A binder for this site had to satisfy two kinds of chemistry at once. The target was the EB domain-containing protein of the flatworm *Macrostomum lignano*, or possibly a single domain of it. The chosen surface set several positively charged arginines beside a small apolar patch of phenylalanine, glycine, proline and alanine. Arginine carries a fixed charge and rewards an acidic partner, but an acid that finds no partner pays for the water it gives up. The apolar patch, by contrast, favours broad, greasy or aromatic side chains. The design problem was therefore one of placement: which binder positions should carry charge, and which should carry bulk. The structures discussed here were all modelled, and every verdict on binding came from a score computed on a predicted interface, not from an experiment.

The target sequence was: SHVPATNTNNGPCLSCSHGWGRCFGRAICCHPHGGCRVGFGPDTAACRRLPAKVLGCGRVATACLGGKGRCASRGICCTADSCETTNGCKDVKFEVKR

The binder was a nanobody, the single variable domain of a heavy-chain antibody, and its residues are numbered sequentially along the chain shown. The starting sequence was: QVQLQESGGGLVQPGGSLRLSCAASGSLTSNSVAGWYRQAPGKQREPVAISVDDTDTEYAEPVKGRFTISRDNAQNKVYLQMNSLKPEDTAVYYCWLYDYDLDAVSWGQGTQVTVSS

Structure prediction before any mutation:
């Protein structure tokens, strides 16, 4: 059986937007300092390999929104489905995975 | 890289229907994501629909319930069925395809849809 989104593996840390960013959800592609591209389209198409409700690269990111989200970009906290601005998330780094 | 060609655009009255086709030059596999964008004069391009496979589709709010994206991988085609058309649907419609194996996006040249009485 596959691992659900709330377990130890939040899915693979996929690149998106031709390497500009990393996937934080099926329609979320973020750069540590360049913000997030949210919504379906070519910029997030690579992220559609993620199962629903999987955070992707969020497994190595600082928690935010009381643990429900992960710091996806400077000043931005994302769940698997949405992103919002935050006063936190100042030092965002992603583990690079090929 | 896959080349894409849209067809099926035209002039239609409000409430009417059109079916857009997007022909791909190479094999259209299940390892690709297809979608449609549109751009009205003076506006930014906006997403319309996306298809990962037969069961994994998504639509922009303004077109939900009226537009249907579909794929025919055997014929290398992507379709957009547009029903209950409104003047605000007037735009150039572009298909696009993301190939997971190539990590590459292909775009069509666009087809004009005009909804007017």
């Amino acid at each position: 059986s596959h691992v659900p989104a709330t377990n130890t593996n939040n899915g693979p840390c996929l690149s998106c937007s031709h390497g500009w960013g990393r996937c934080f959800g099926r329609a979320i592609c973020c750069h540590p300092h360049g913000g997030c591209r949210v919504g379906f389209g070519p910029d997030t198409a690579a992220c559609r390999r993620l199962p629903a409700k999987v955070l992707g690269c969020g497994r190595v990111a600082t928690a935010c929104l009381g643990g429900k989200g992960r710091c996806a970009s400077r000043g931005i906290c994302c769940t698997a489905d949405s992103c919002e601005t935050t006063n936190g998330c100042k030092d965002v780094k992603f583990e690079v995975k090929r | 890289q896959v080349q894409l060609q849209e067809s099926g655009g035209g002039l239609v009255q409000p409430g009417g229907s059109l079916r857009l086709s997007c022909a791909a030059s190479g094999s259209l596999t299940s390892n690709s994501v297809a979608g449609w964008y549109r751009q009205a004069p003076g506006k930014q391009r906006e997403p319309v629909a996306i298809s990962v496979d037969d069961t994994d589709t998504e639509y922009a709010e303004p077109v939900k319930g009226r537009f249907t994206i579909s794929r025919d991988n055997a014929q290398n085609k992507v379709y957009l069925q547009m029903n209950s058309l409104k003047p605000e649907d007037t735009a150039v419609y572009y298909c696009w395809l993301y190939d997971y194996d190539l990590d590459a996006v292909s775009w069509g040249q666009g087809t004009q849809v005009t909804v007017s009485s």

In the starting model, the three binder loops (CDR1, CDR2 and CDR3) shared the site with a few framework residues. Binder residues Y37, W96, V105 and W107 lay against target P42, with Y37 and W96 also touching G41, while P47 rested on target F40. In CDR2, I50 contacted F40 and R48, V52 contacted R48, D56 formed salt bridges with R26 and R48, and E58 paired with R48 while touching F40. In CDR1, V33 met A45 and R48, and N31 hydrogen-bonded to R49. In CDR3, Y98 covered A45 and A46, and Y100 reached A46 and R49. This starting nanobody was the first parent sequence.

The first design carried the swap E58W, in CDR2. It would seem from the prediction that E58W left affinity for the target where it was. In the parent sequence, E58 had formed a salt bridge with target R48 and touched F40. W58 kept F40 and added G41 and P42, but it could not replace the charge pairing, and the modelled pose also shifted. A plausible reading is that the aromatic surface gained and the salt bridge lost roughly cancelled. The parent sequence was retained.

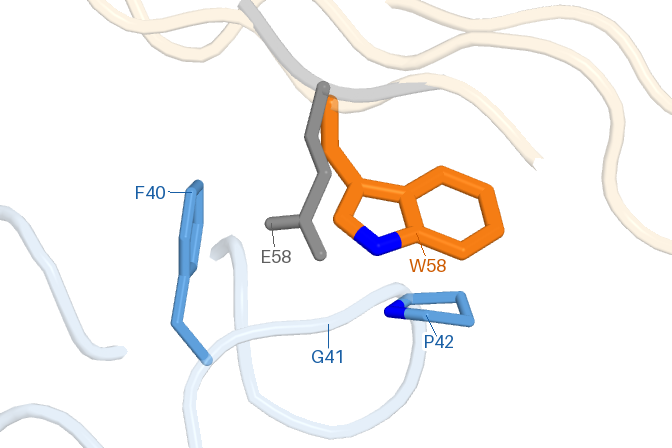
Close-up of E58W, with the old binder laid onto the new pose, the old side chain in gray, the new one in orange and target residues F40, G41 and P42 in blue. Here and below, any dashes link polar atoms that lie close in one sampled model; some don't hold up in repeat predictions, and the text doesn't count them.

The second design tested V52P, also in CDR2. Assessed by the same computation, the binder with V52P underperformed the parent sequence. V52 had lain against target R48, and P52 still did, while V105 in CDR3 picked up a contact with H18. The contacts therefore did not explain the loss. Proline restricts the backbone more than valine does, which may have mattered here, but the model did not settle the point. The swap was not carried forward.

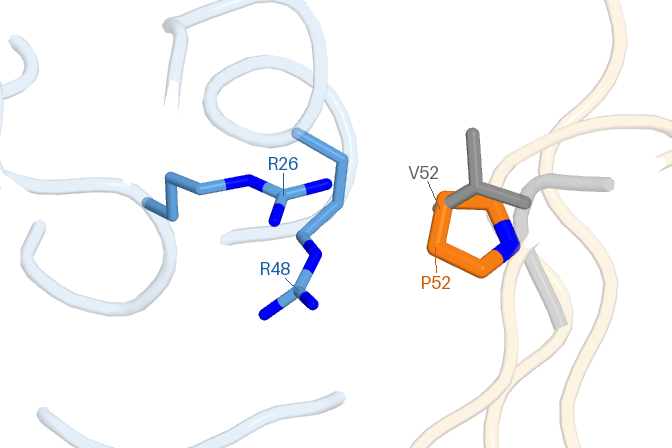
Close-up of V52P, with target residues R26 and R48.

The third design introduced I50E, at a CDR2 position facing both F40 and R48 of the target. I50E was a predicted gain for binding. The isoleucine had made only apolar contacts with those two residues. The glutamate still touched F40, and its side chain also hydrogen-bonded to the backbone of G41 and formed a salt bridge with R48. E58 lost its own salt bridge with R48 in the process, so the pairing had in effect moved from one binder residue to another. The likely reason for the gain is that an acid suited this arginine better than an uncharged side chain did. I50E became part of the parent sequence.

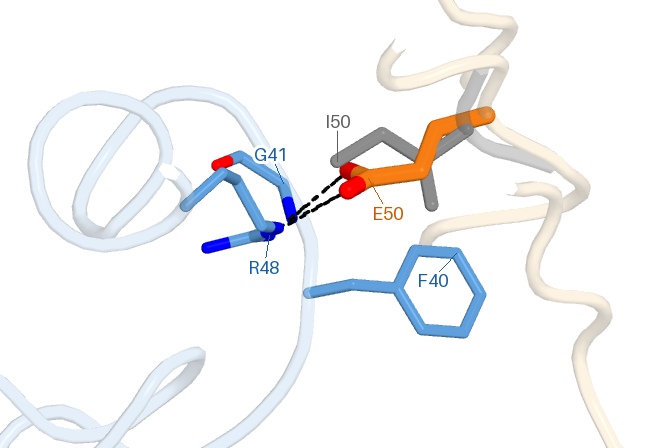
Close-up of I50E, with target residues F40, G41 and R48.

The fourth design combined two swaps, V52I in CDR2 and Y100F in CDR3. With V52I/Y100F introduced, the predicted affinity of the binder for the target rose. I52 kept the valine's contact with target R48 and offered a slightly larger apolar surface. Y100 had been lying against R49 in the parent sequence, without the hydrogen bonds it had shown in the starting model, and F100 touched both A46 and R49. Elsewhere, D53 gained a salt bridge with R49. Greater apolar contact may have contributed, but the two swaps were made together and the gain could not be assigned to either. Both were carried forward.

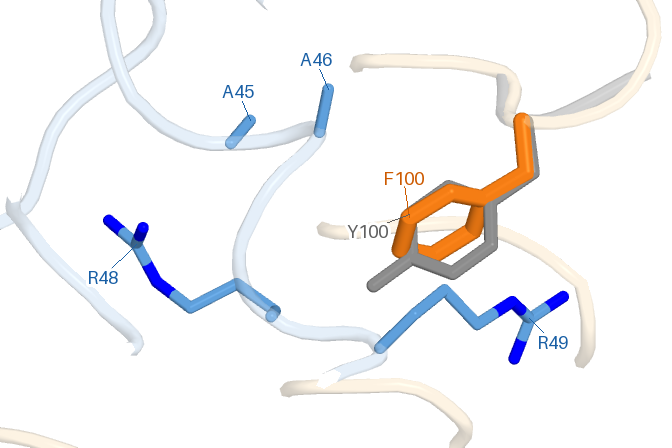
Close-up of Y100F, from the design V52I/Y100F, with target residues A45, A46, R48 and R49.

The fifth design returned to that newly paired residue with D53E. In summary, D53E was predicted to be a neutral change. D53 had formed a salt bridge with target R49, and E53 formed the same one. Since the two side chains carry the same charge and differ by a single methylene group, the like result was unsurprising. The parent sequence kept D53.

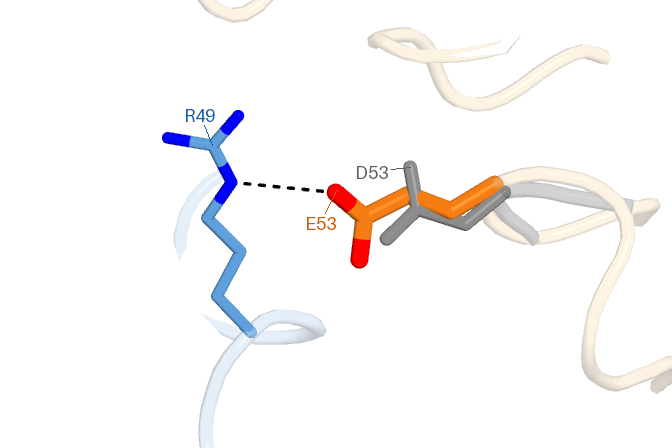
Close-up of D53E, with target residue R49.

The sixth design removed the charge at the same position with D53T. It would seem that D53T, too, left the predicted affinity where it was. Threonine cannot form a salt bridge, and T53 held no steady contact with the target. V33 also lost its contact with A45, while F100 gained one with R48. The salt bridge between D53 and R49 thus appeared to contribute little on balance, perhaps because freeing an acid and an arginine from water offsets much of what their pairing returns. D53 remained in the parent sequence.

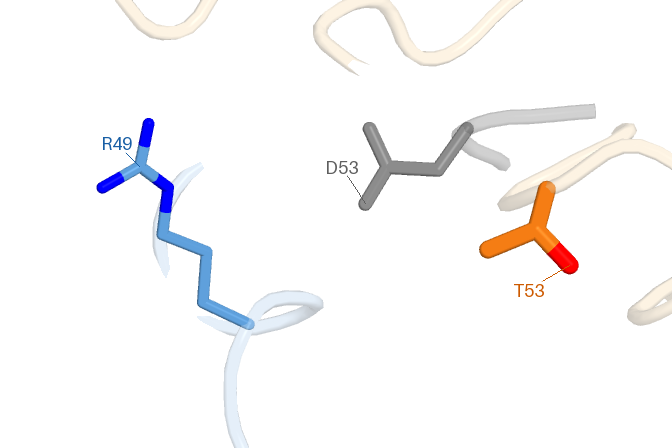
Close-up of D53T, with target residue R49.

The seventh design put the original isoleucine back at position 50, as E50I, with I52 and F100 in place. Assessed in this setting, the binder was predicted to underperform the parent sequence by a wide margin. E50 had touched F40, hydrogen-bonded to the backbone of G41 and paired with R48, whereas I50 retained only the contact with F40. E58 recovered its salt bridge with R48, but D53 lost its own with R49. The recovered pairing evidently did not compensate, which agreed with the earlier gain from I50E and suggested that the polar contacts of the glutamate mattered. E50 was kept.

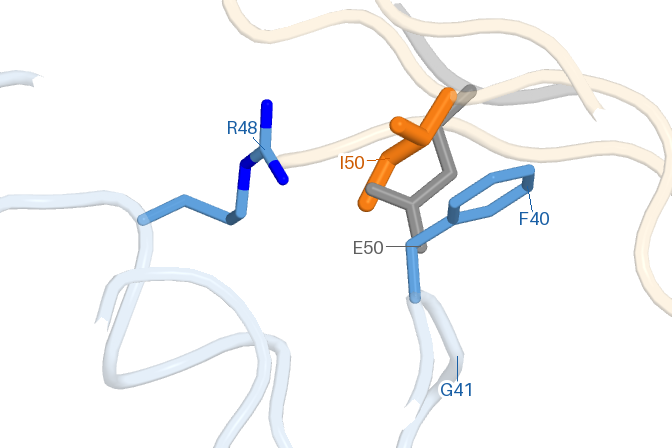
Close-up of E50I, with target residues F40, G41 and R48.

The eighth design revisited E58W, now beside E50. Here E58W was a predicted gain for binding. In this parent sequence E58 no longer paired with R48 and only touched target F40. W58 held the same contact with a much larger aromatic surface, and D103 in CDR3 gained a hydrogen bond to H18. The same swap had been neutral when E58 still held its salt bridge. The difference may be that the tryptophan now displaced a charge with no partner on the target. W58 entered the parent sequence.

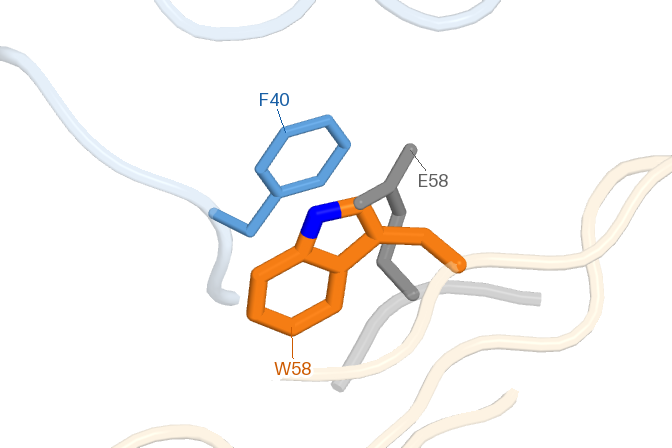
Close-up of E58W in the later parent sequence, with target residue F40.

The ninth design carried D101I, in CDR3. With D101I introduced, the predicted affinity of the binder for the target held steady. Neither D101 nor I101 made a steady contact with the target, which fits the absence of any clear effect. The salt bridge between D53 and R49 disappeared from the model, again without a visible penalty. D101 was retained.

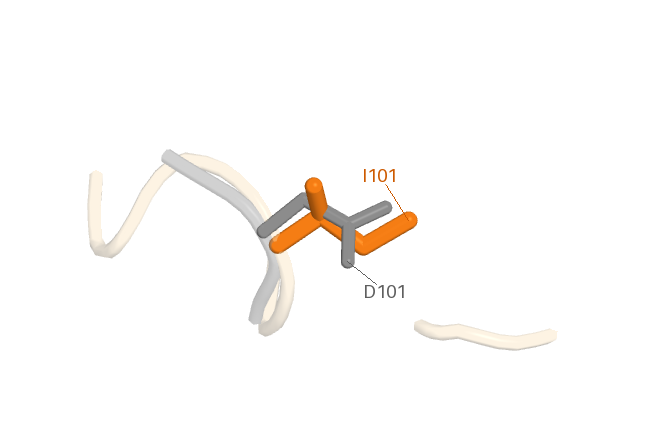
Close-up of D101I, where no target residue lies close enough to be drawn.

The tenth design paired W58L in CDR2 with D103T in CDR3. In summary, W58L/D103T was a large predicted setback. L58 still touched target F40, though with a smaller side chain that lacks the aromatic ring. D103 had hydrogen-bonded to H18 through both its backbone and its side chain, and T103 was left with only a marginal contact there. Either loss could have weakened the interface, and this design could not separate them. Neither swap was adopted.

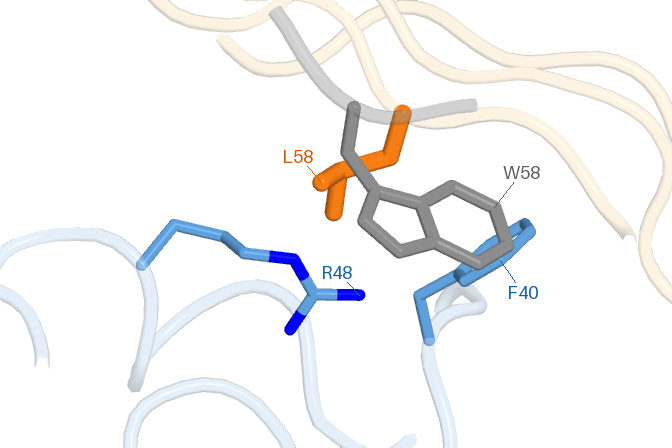
Close-up of W58L, from the design W58L/D103T, with target residues F40 and R48.

The eleventh design again contained D103T, this time together with E50Q. It would seem that E50Q/D103T left the predicted affinity far lower. Glutamine is close to glutamate in size but carries no charge, so it could not have formed the salt bridge that E50 made with target R48. That offers a reasonable partial explanation. The model of this variant was too uncertain for its contacts to be read, however, and D103T may have shared in the loss. The parent sequence stood.

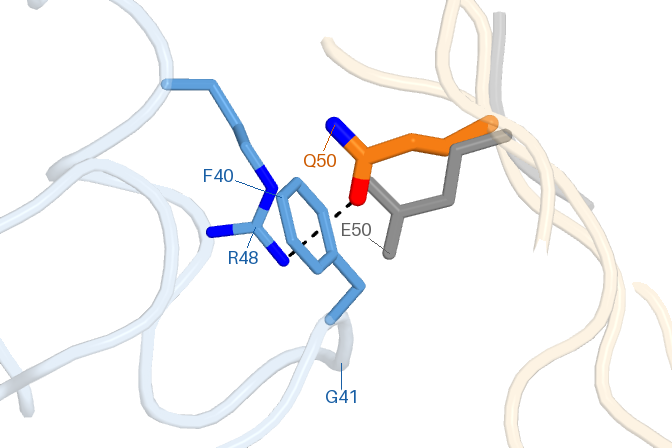
Close-up of E50Q, from the design E50Q/D103T, with target residues F40, G41 and R48.

The twelfth design changed two CDR2 acids at once, as D53N/D56R. Assessed together, they gave a binder predicted to perform like the parent sequence. D53 had paired with target R49, and N53 made no steady contact. D56 had paired with R26, and R56 placed a like charge near that arginine, yet it also lay against R26 and hydrogen-bonded to the backbone of R48. N31 lost its hydrogen bond to R49. The new contacts of R56 may have offset the lost pairings, although the balance could not be divided between the swaps. Both acids were kept.

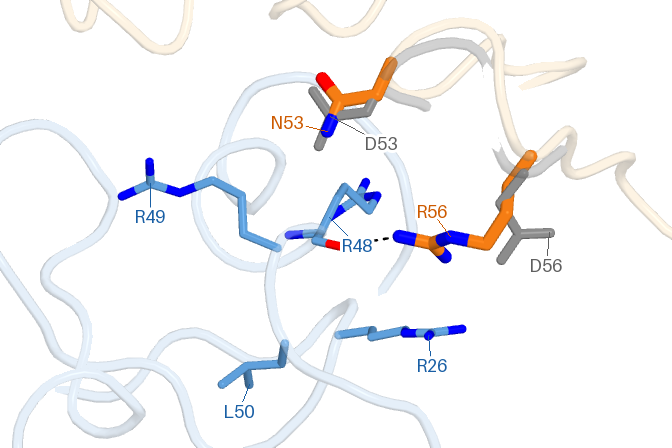
Close-up of D53N/D56R, with target residues R26, R48, R49 and L50.

The thirteenth design cut back a CDR3 aromatic with Y98A. Y98A was a predicted loss for binding. Y98 had covered target A45 and A46, and A98 kept only a faint contact with A45. The hydrogen bonds from N31 to R49 and from D103 to H18 also vanished, as did the salt bridge between D53 and R49. The simplest inference is that alanine was too small to fill the space beside the two target alanines. Y98 stayed.

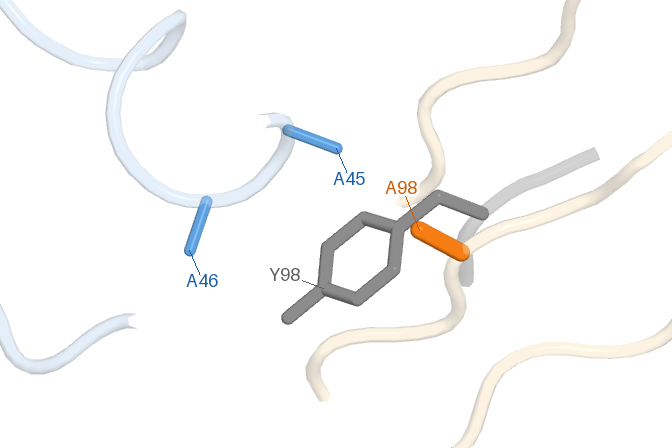
Close-up of Y98A, with target residues A45 and A46.

The fourteenth design reversed the charge at position 56 alone, with D56K. With D56K introduced, the predicted affinity held steady. The salt bridge between D56 and target R26 was replaced by two like charges near each other, and D103 lost its hydrogen bond to H18. Those contacts would suggest a penalty, and they did not explain why none appeared. The parent sequence was unchanged.

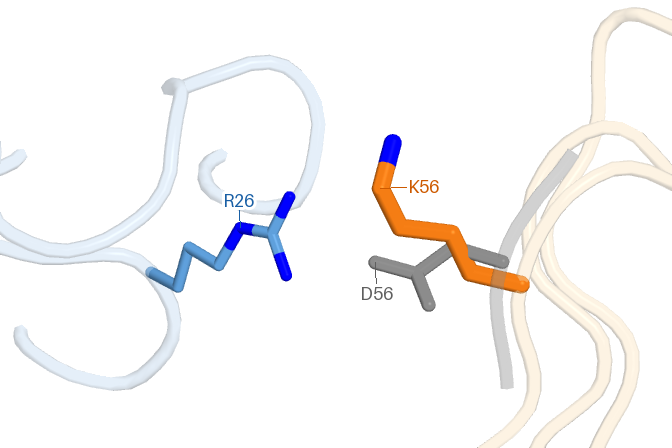
Close-up of D56K, with target residue R26.

The fifteenth design repeated E50I, now with W58 alongside. In summary, E50I was once more a large predicted setback. E50 had contacted target F40, G41 and R48, as before. No dependable model of the variant was obtained, so its own contacts could not be described, but the loss of a charge facing R48 remained the likeliest cause. E50 was retained.

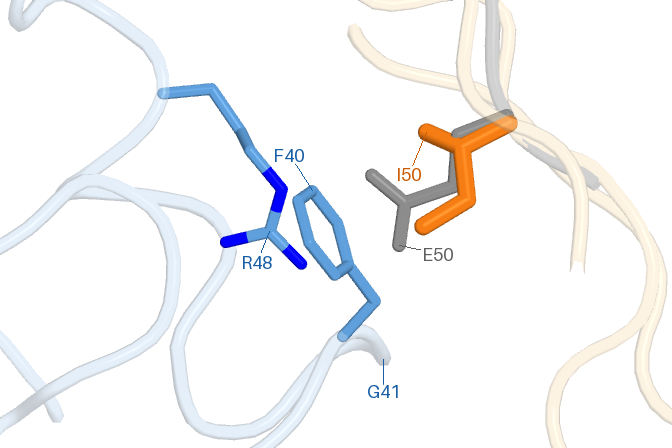
Close-up of E50I, with the variant laid onto the earlier design's pose and target residues F40, G41 and R48.

The sixteenth design made the milder swap at position 98, Y98F. It would seem that Y98F left the predicted affinity where it was. F98 lay against target A45 and A46 just as Y98 had. Set beside the loss with Y98A, this suggested that the aromatic ring mattered here and the tyrosine hydroxyl did not. Y98 was kept.

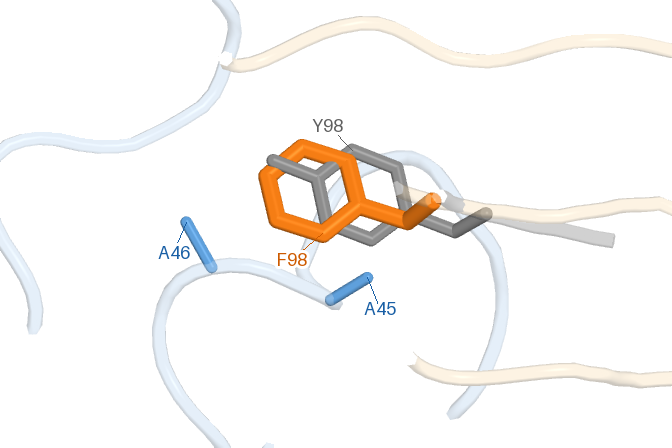
Close-up of Y98F, with target residues A45 and A46.

The best design overall was therefore the one reached with the second E58W, which differed from the starting nanobody by I50E, V52I, E58W and Y100F. It was predicted to bind far better than the start, though its modelled interface earned only moderate confidence. Its sequence was: QVQLQESGGGLVQPGGSLRLSCAASGSLTSNSVAGWYRQAPGKQREPVAESIDDTDTWYAEPVKGRFTISRDNAQNKVYLQMNSLKPEDTAVYYCWLYDFDLDAVSWGQGTQVTVSS

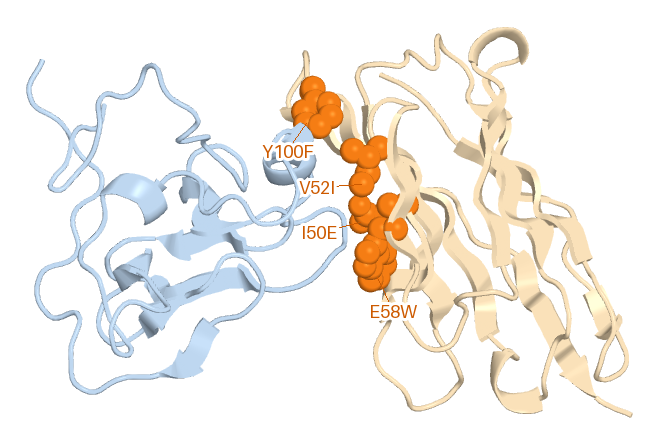
The whole final complex, with the target in pale blue, the binder in pale orange and the side chains that differ from the start as orange spheres.

Taken together, the predictions favoured a binder that placed one acid precisely and surrounded it with apolar and aromatic bulk. Position 50 was the clearest case. Glutamate there met target R48 and the backbone of G41, and isoleucine was worse in every comparison. Glutamine also fared badly, but only alongside D103T. Position 58 favoured tryptophan against F40 once position 50 carried the acid; leucine appeared in a much weaker design, again confounded by D103T. Position 98 called for an aromatic ring over A45 and A46, with or without a hydroxyl, and alanine was too small. Position 52 accepted valine or isoleucine against R48 but not proline, and phenylalanine at position 100 suited A46 and R49, although V52I and Y100F were never tested apart.

Other charges proved less important than their contacts implied. Positions 53 and 56 tolerated loss or reversal of charge despite facing R49 and R26, so a salt bridge in a model was not in itself evidence of a gain. Position 101 was similarly permissive. The role of D103 near H18 remained open, since D103T was tried only in company and the hydrogen bond vanished without penalty in D56K. The residues lining F40, G41 and P42, namely Y37, P47, W96, V105 and W107, were never varied, so their contacts marked them as probable supports, not proven ones. For this target, the predictions favoured keeping the acid at position 50 and the aromatics at 58 and 98, and avoiding proline at 52 and small side chains at 98.